# Mutations in a nanobody designed against a CBS domain-containing protein

Target, a CBS domain-containing protein from Pseudonocardia: MRIIGILDQKGRTVHAVSPEARVTEAVDVLCEAAVGAVLVRDEDGKIRGILSERDIVRAFRTRGAKLADATVADIMTRNVTTCRPNDTVAGAMAVMTRGRFRHLPVMDGSQLVGLVSIGDLVKHRVREMELETGVLRDIVIAKR

Starting nanobody, numbered sequentially: EVQLVESGGGLVQAGGSLRLSCVASGITISNNSMAWYRQPPGNERDWVATISGRYPTYADSVKGRFTVSRDNAKNTLYLQMNSLEPEDTATYYCWDFGYNIWGQGTLVTVSS

Predicted complex (target, then binder):
């Protein structure tokens, strides 16, 4: 299955914040939306980065209480690896695993079309394996 | 189709009030960061206010006079504008950070 199929199942909603937003504002968005990451987009529409729960935890180690005064731009991941709608789910999982990141923006050219998490891809892969196992059982039964 | 549609603009006397609405369709705004911008005649677009989750922030020029809020049941972002001044005359736009989409704008004219 391709990444576009994941977006068709999970939806294409992407949560984002300004790079000038306070970290506390971004935490509120993460919690209210129940997501592990948000995109960071400026008013010109440029994707400036991604901010994950992991980034916040890492920043807390170095900033402590001062984290509440930091901006998203101060702590976000700037070098965002992306994928395309026609990439395979397996390929995207390999990229995330090797790069040790948990979220991939999905880009069609310069257009953002969604965001997928490792959890989204794992859930799909488990379903795929369950369907494949069911087909193999049916073939074995039919040969009897 | 994903759309943002602003309304509520018009002509108002200095010191008056208006409430702008931005109705979203094709997306749910309850968890998104959204903003109001304005473009005065012949000038560049200026930031007015942002709401991220439950946290509003404001440009210094409107702080204390404008209030951004949203109604999740109506999928609508609001800008309550009080104590309007002639300098507030502009076309007001809403913008969704996640989808990177703008509304068409609603004109506000404040006369002295």
């Amino acid at each position: 299955m391709r990444i576009i199929g994941i977006l068709d199942q999970k939806g294409r909603t992407v949560h984002a914040v300004s790079p000038e937003a306070r970290v506390t504002e971004a935490v509120d968005v993460l919690c209210e939306a129940a997501v592990g990451a948000v995109l960071v987009r400026d008013e010109d529409g440029k994707i400036r980065g991604i901010l994950s729960e992991r980034d916040i935890v890492r920043a807390f180690r170095t900033r402590g209480a001062k984290l509440a005064d930091a901006t998203v731009a101060d702590i976000m991941t700037r070098n965002v690896t992306t994928c395309r709608p026609n990439d395979t789910v397996a390929g995207a999982m390999a990229v995330m695993t090797r790069g040790r990141f948990r979220h991939l923006p999905v880009m069609d050219g310069s257009q953002l079309v969604g965001l997928v998490s490792i959890g989204d891809l794992v859930k799909h892969r488990v379903r795929e394996m369950e369907l494949e196992t069911g087909v193999l059982r049916d073939i074995v039964i039919a040969k009897r | 189709e994903v759309q943002l549609v602003e309304s509520g603009g018009g002509l108002v006397q200095a010191g008056g009030s208006l409430r702008l609405s931005c109705v979203a369709s094709g997306i749910t705004i309850s968890n998104n960061s959204m903003a109001w911008y304005r473009q005065p005649p012949g000038n560049e677009r200026d930031w007015v206010a942002t709401i991220s989750g439950r946290y509003p922030t404001y440009a210094d020029s409107v702080k204390g006079r404008f209030t951004v809020s949203r109604d999740n049941a109506k999928n609508t972002l609001y800008l309550q504008m009080n104590s309007l001044e002639p300098e507030d005359t502009a076309t007001y736009y809403c913008w969704d950070f996640g989808y990177n989409i703008w509304g068409q704008g609603t004109l506000v004219t404040v006369s002295s």

All structures and changes in binding are computational predictions, unconfirmed by measurement.

Trial 1. With Tyr99His on the binder, predicted affinity increases relative to the starting design. In CDR3, Tyr99 lies against target Thr13 and hydrogen bonds to it. The smaller histidine touches target Thr13 and Val14 and bonds to the backbone of Arg12 and Val14, which may suit this loop better. Binder Tyr37 loses its packing with target Glu43. The variant becomes the running best.

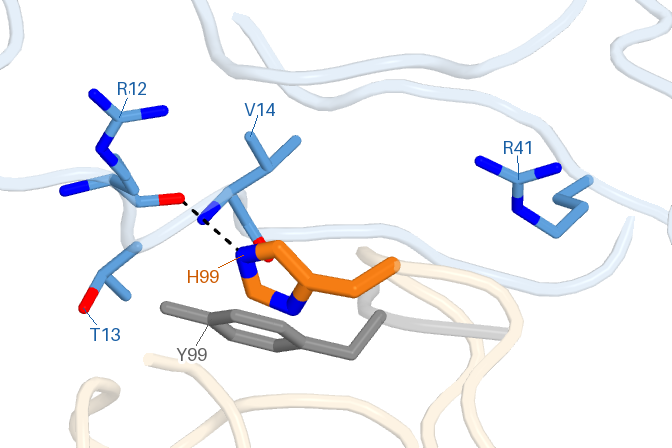
Tyr99His, with the old side chain in gray, the new in orange, and target Arg12, Thr13, Val14 and Arg41 in blue. Dashes in these pictures mark polar contacts in a single prediction; the text goes by what most predictions agree on, which may be fewer bonds.

Trial 2. Ser52Arg makes predicted binding much weaker. The CDR2 serine only grazes Glu25 and Val29 on a target helix, and with arginine the complex cannot be modelled reliably. There may be too little room for a larger side chain. Ser52 stays.

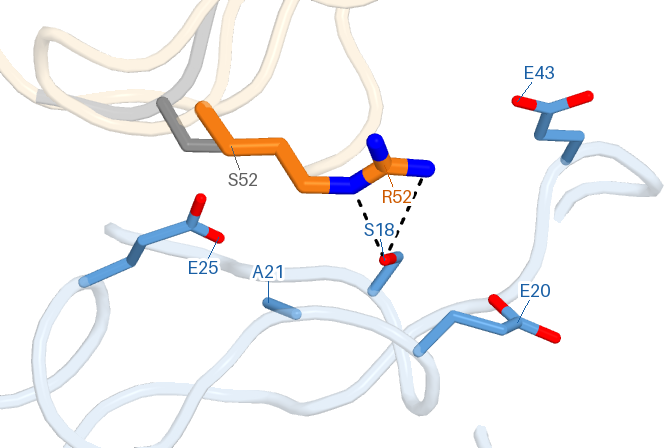
Ser52Arg with target Ser18, Glu20, Ala21, Glu25 and Glu43.

Trial 3. After Gly53Phe/Phe97Leu/Asn100Asp, predicted binding is reduced. Phe53 reaches target Val29, Glu32 and Ala33, where glycine made little contact, and Leu97 keeps the contacts of phenylalanine. Asp100 gains a salt bridge with target Arg41 but leaves Gly45. These mostly favorable-looking changes do not explain the decline, and the set is discarded.

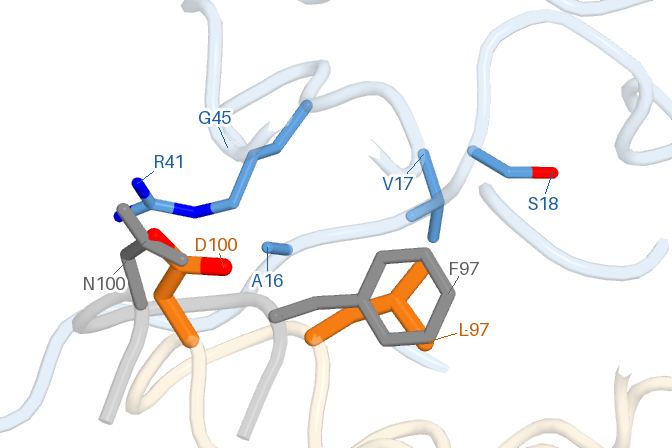
Phe97Leu and Asn100Asp with target Ala16, Val17, Ser18, Arg41 and Gly45.

Trial 4. For the Tyr55Val/Phe97Tyr/Gly98Val variant, binding is predicted to improve greatly. The binder settles into a different position, with Val55 in CDR2 against target Asp28, Val29 and Glu32, where tyrosine met Glu25 and Asp28. Tyr97 adds a hydrogen bond to the target Ser18 backbone and packing with Arg41. Val98 adds nonpolar contact with target Val14 and a backbone hydrogen bond to Gln111. Binder Trp47 meets target Ser18, while binder Arg54 loses its salt bridge to target Asp28. The gain cannot be assigned to one mutation, and all three are carried forward.

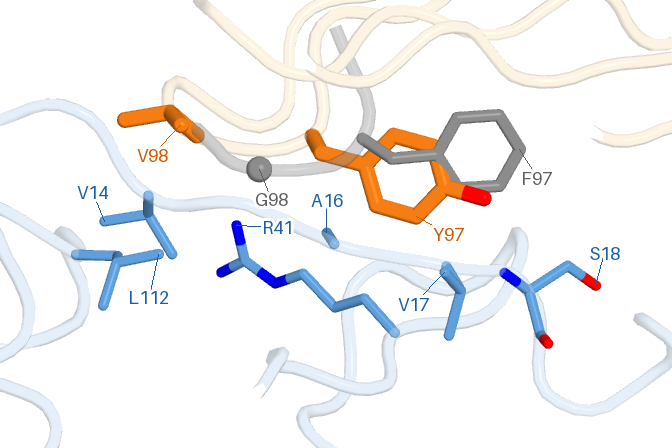
Phe97Tyr and Gly98Val with target Val14, Ala16, Val17, Ser18, Arg41 and Leu112.

Trial 5. If the binder acquires Ser33Asp, the complex is expected to be far less stable. Ser33 in CDR1 rests against target Ala16 and hydrogen bonds to the backbone of Val14 and Ala16. The variant yields no dependable model, perhaps because a carboxylate cannot donate hydrogen bonds as a hydroxyl does and is costly to bury. Ser33 is retained.

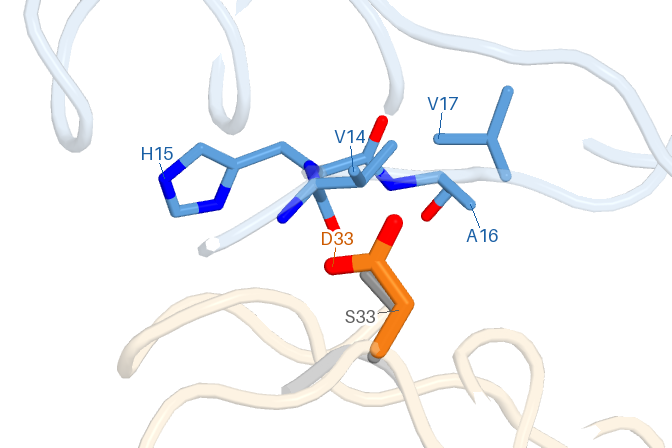
Ser33Asp, laid onto the earlier design's pose, with target Val14, His15, Ala16 and Val17.

Trial 6. Trp95Phe leaves the binder's predicted hold looser than that of the running best. Trp95 in CDR3 lies against Arg41 and Asp42 on a target strand, whereas phenylalanine only skims Asp42, Glu43 and Gly45. Binder Tyr97 and Val98 also lose packing with target Val17 and Val14, respectively. The smaller ring probably fills the space less well, and it is not adopted.

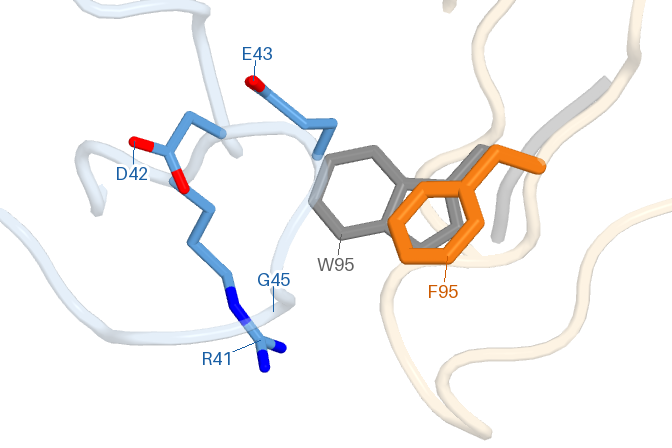
Trp95Phe with target Arg41, Asp42, Glu43 and Gly45.

Trial 7. With Val98Ser on the binder, predicted affinity decreases sharply relative to the running best. Val98 covers target Val14 while its backbone bonds to Arg41 and Gln111. With serine, no trustworthy binding arrangement emerges. A small polar side chain presumably lacks the nonpolar surface that seats CDR3 in its present position. Val98 remains.

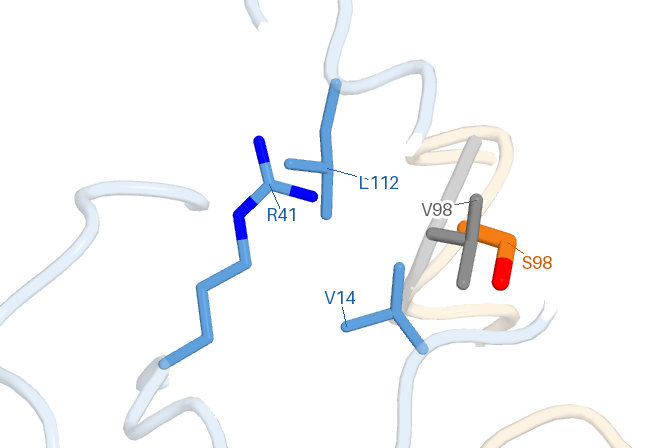
Val98Ser, laid onto the earlier design's pose, with target Val14, Arg41 and Leu112.

Trial 8. His99Gln makes predicted binding stronger. Since the binder's repositioning, His99 merely brushes target Gln111, and glutamine does the same. Elsewhere, binder Tyr37 gains a hydrogen bond to the target Glu43 backbone and binder Ser52 loses one to target His15. The contacts offer no clear reason for the gain. This variant is the new running best.

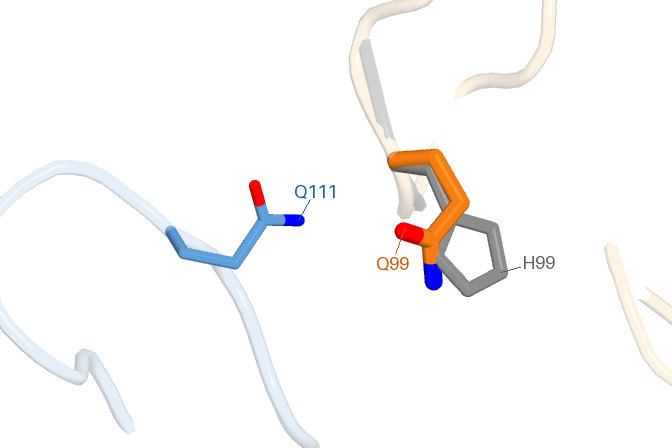
His99Gln with target Gln111.

Trial 9. After Tyr97Phe/Val98Phe/Gln99Asn, modelled binding is reduced. Phe97 loses the hydrogen bond to target Ser18 and trades contact with Val17 for Leu39 and Leu112. Phe98 extends to target Arg12 and Val113 but gives up the backbone bond to Gln111, and Asn99 has no lasting contact. The added nonpolar packing may not repay the lost hydrogen bonds. None of the three is kept.

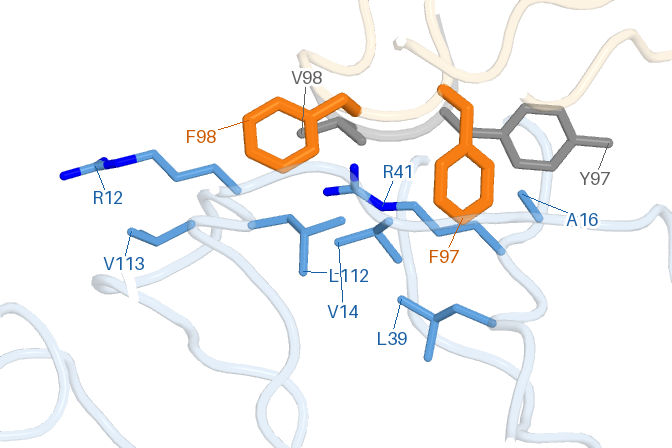
Tyr97Phe and Val98Phe with target Arg12, Val14, Ala16, Leu39, Arg41, Leu112 and Val113.

Trial 10. For the Tyr97Phe variant, predicted binding deteriorates. The ring again turns toward target Leu39 and Leu112, losing Val17 and the bond to the Ser18 backbone. Binder Val98 also loses its backbone bond to target Arg41. Because only the hydroxyl is removed, the result suggests that this group anchors the ring against the target loop. Tyr97 stays.

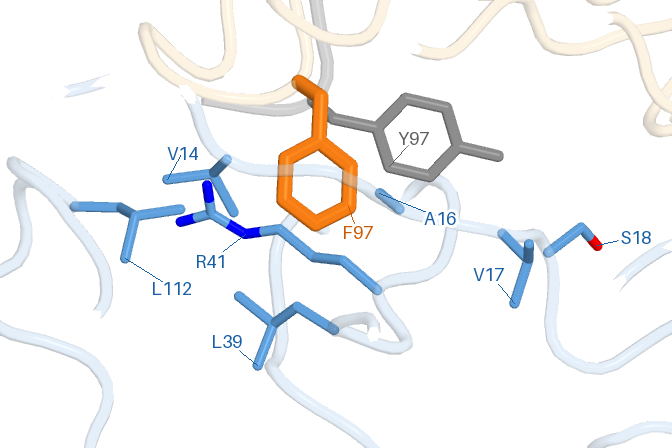
Tyr97Phe with target Val14, Ala16, Val17, Ser18, Leu39, Arg41 and Leu112.

Trial 11. If the binder acquires Asn31Thr, the complex is expected to be less stable. Asn31 in CDR1 makes only glancing contact with target Thr13 and Val14, and Thr31 gains a backbone hydrogen bond to Thr13. However, binder Ser52 leaves target Val29 for a bond with His15, and binder Val98 loses its bond to target Arg41. These losses may outweigh the peripheral gain. Asn31 is retained.

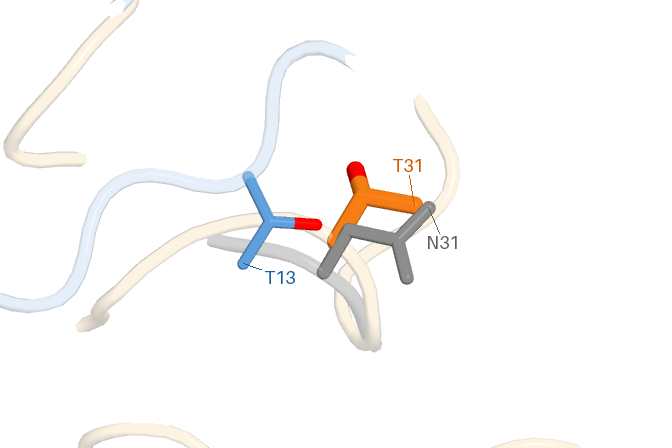
Asn31Thr with target Thr13.

Trial 12. Tyr97Gly leaves the predicted hold far looser. Glycine keeps the backbone bond to target Arg41 but loses the packing with Ala16, Val17 and Arg41 and the bond to Ser18. Binder Ser33 also loses its bond to target Val14. The side chain thus appears to supply much of this position's value, and the mutation is dropped.

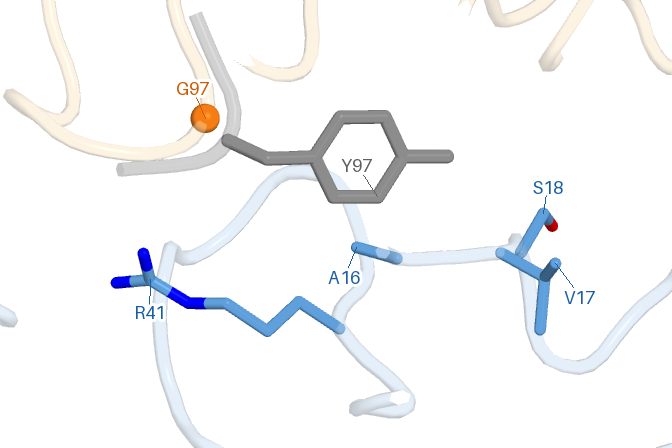
Tyr97Gly with target Ala16, Val17, Ser18 and Arg41.

Trial 13. With Val98Tyr on the binder, predicted affinity decreases greatly. Tyrosine still touches target Val14 and Leu112, as valine does, and bonds to the backbone of Arg12 and Val14. Yet the binder's backbone bonds from this position to target Arg41 and Gln111 disappear. The bulky ring may hold CDR3 away from these strands. Val98 is kept.

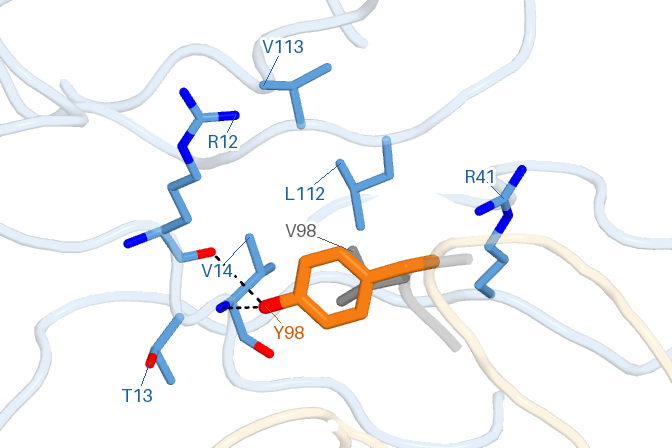
Val98Tyr with target Arg12, Thr13, Val14, Arg41, Leu112 and Val113.

Trial 14. Tyr97Ile/Val98Gly/Gln99Arg makes predicted binding much weaker. The binder moves, and these CDR3 residues abandon target Val14, Ala16 and Arg41. Ile97 lands on Val29 of the target helix, Gly98 scarcely reaches Glu25 and Asp28, and Arg99 finds no stable partner. Losing both anchoring side chains is a plausible cause, though the individual effects cannot be separated. The set is discarded.

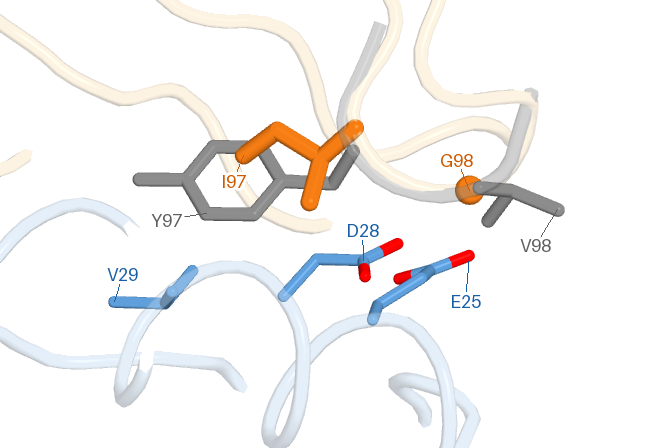
Tyr97Ile and Val98Gly, with the old binder laid onto the new pose, beside target Glu25, Asp28 and Val29.

Trial 15. After Tyr97Arg, computed binding is greatly reduced. Arginine spans target Ala16, Val17, Ser18 and Arg41 and adds a bond to the Arg41 backbone, but lacks tyrosine's bond to Ser18. Binder Ser33, Tyr37 and Val98 also lose hydrogen bonds. A flexible positive side chain beside target Arg41 is probably a poor substitute for a neutral ring. Tyr97 remains.

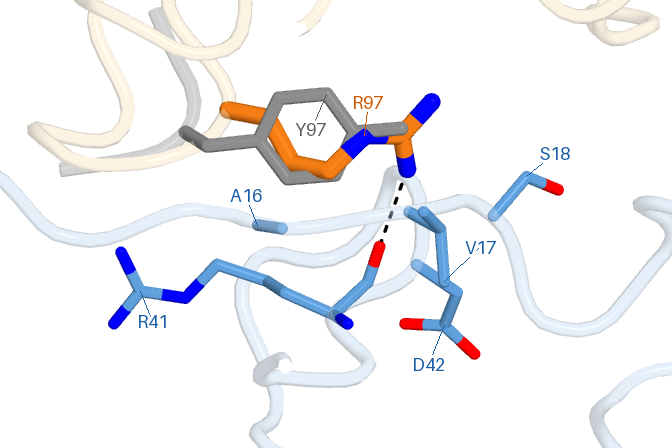
Tyr97Arg with target Ala16, Val17, Ser18, Arg41 and Asp42.

Trial 16. For the Gly53Pro/Arg54Asn/Val98Ala variant, predicted binding deteriorates sharply. Pro53 makes fuller contact with target His15 than glycine does, and neither residue at binder position 54 engages the target consistently. Ala98 keeps target Val14 but loses Leu112 and the backbone bonds to Arg41 and Gln111. Alanine may be too small, although the CDR2 mutations could also contribute. The running best is unchanged.

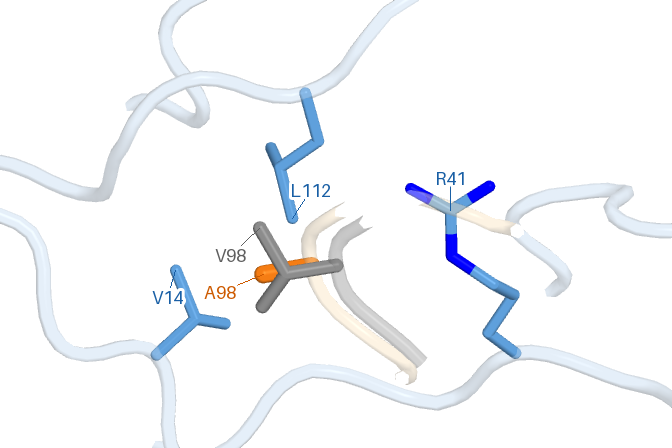
Val98Ala with target Val14, Arg41 and Leu112.

Trial 17. If the binder acquires Ser52Val, the complex is expected to be far less stable. Ser52 now hydrogen bonds to the target Ala16 backbone and rests against Val29. Valine has no hydroxyl for that bond and, like arginine, gives no reliable model, suggesting a tight site suited to a small polar residue. Ser52 is kept.

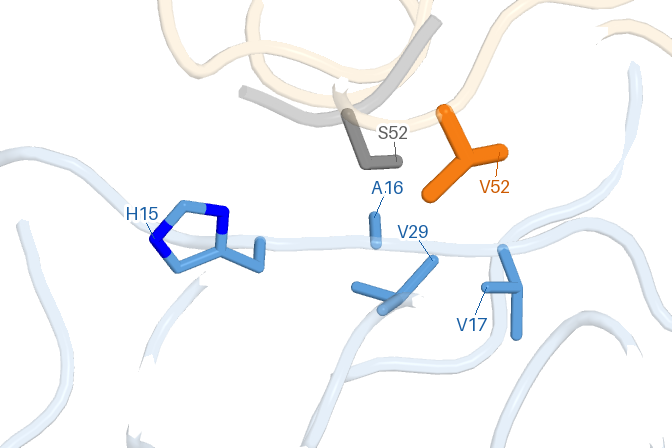
Ser52Val with target His15, Ala16, Val17 and Val29.

Trial 18. Trp95Gln leaves the predicted hold much looser. Glutamine replaces the packing against target Arg41 and Asp42 with faint contact at Asp42 and Glu43, and binder Tyr97 loses its bond to target Ser18. Together with the phenylalanine result, this suggests that the broad indole ring both covers the target strand and supports CDR3. Trp95 stays.

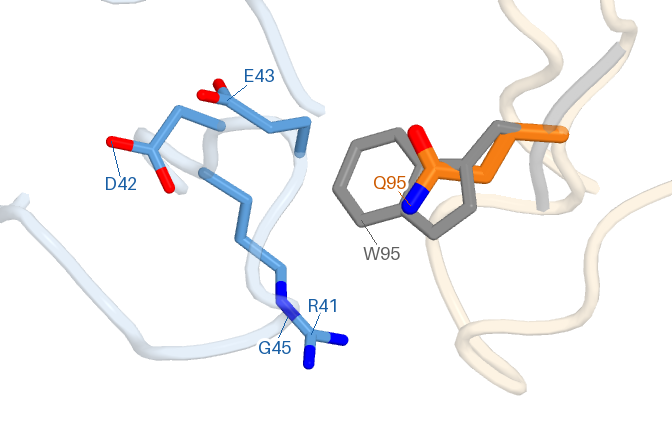
Trp95Gln with target Arg41, Asp42, Glu43 and Gly45.

The best design overall is that of trial 8, which carries Tyr55Val/Phe97Tyr/Gly98Val/Tyr99Gln. It has a confidently modelled interface and is predicted to bind far better than the starting design.

Final nanobody: EVQLVESGGGLVQAGGSLRLSCVASGITISNNSMAWYRQPPGNERDWVATISGRVPTYADSVKGRFTVSRDNAKNTLYLQMNSLEPEDTATYYCWDYVQNIWGQGTLVTVSS

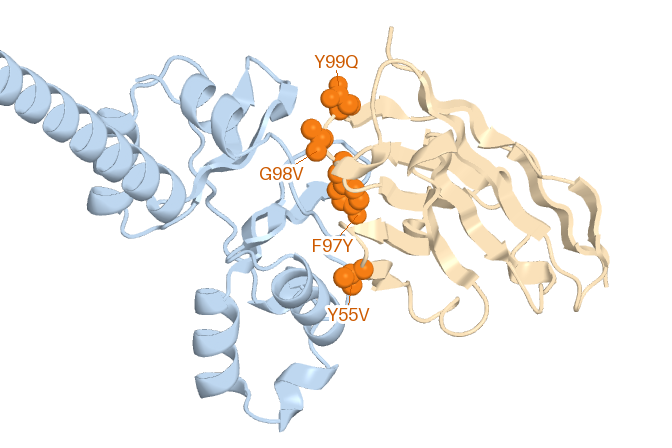
The final complex, with the target in pale blue, the binder in pale orange, and side chains that differ from the start as orange spheres.

The predictions favor a binder whose CDR3 bridges the target's Val14 to Ser18 loop and the strands bearing Arg41 and Leu112. Binder position 97 does best with tyrosine, whose ring covers target Ala16, Val17 and Arg41 while its hydroxyl reaches the Ser18 backbone. Position 98 favors valine, compact and nonpolar, which meets target Val14 and Leu112 while preserving backbone bonds to Arg41 and Gln111. Position 95 favors tryptophan against target Arg41 and Asp42, and positions 33 and 52 favor serines that bond to the target loop's backbone. Glutamine is preferred at 99, for unclear reasons.

Around this core, binder Val55 meets the target helix, Tyr37 and Trp102 meet target Glu43, and Trp47 covers target Ser18, Glu20 and Ala21. Binder Asp60 and Lys63 form salt bridges with target Arg22 and Glu25, respectively. None of these peripheral residues is tested alone.

The predictions argue against charge at binder positions 33, 52 and 97, against even modest nonpolar bulk at 52, against smaller side chains at 95 and 97, and against serine or a large ring at 98. They also disfavor new contacts that come at the expense of the backbone hydrogen bonds of CDR3.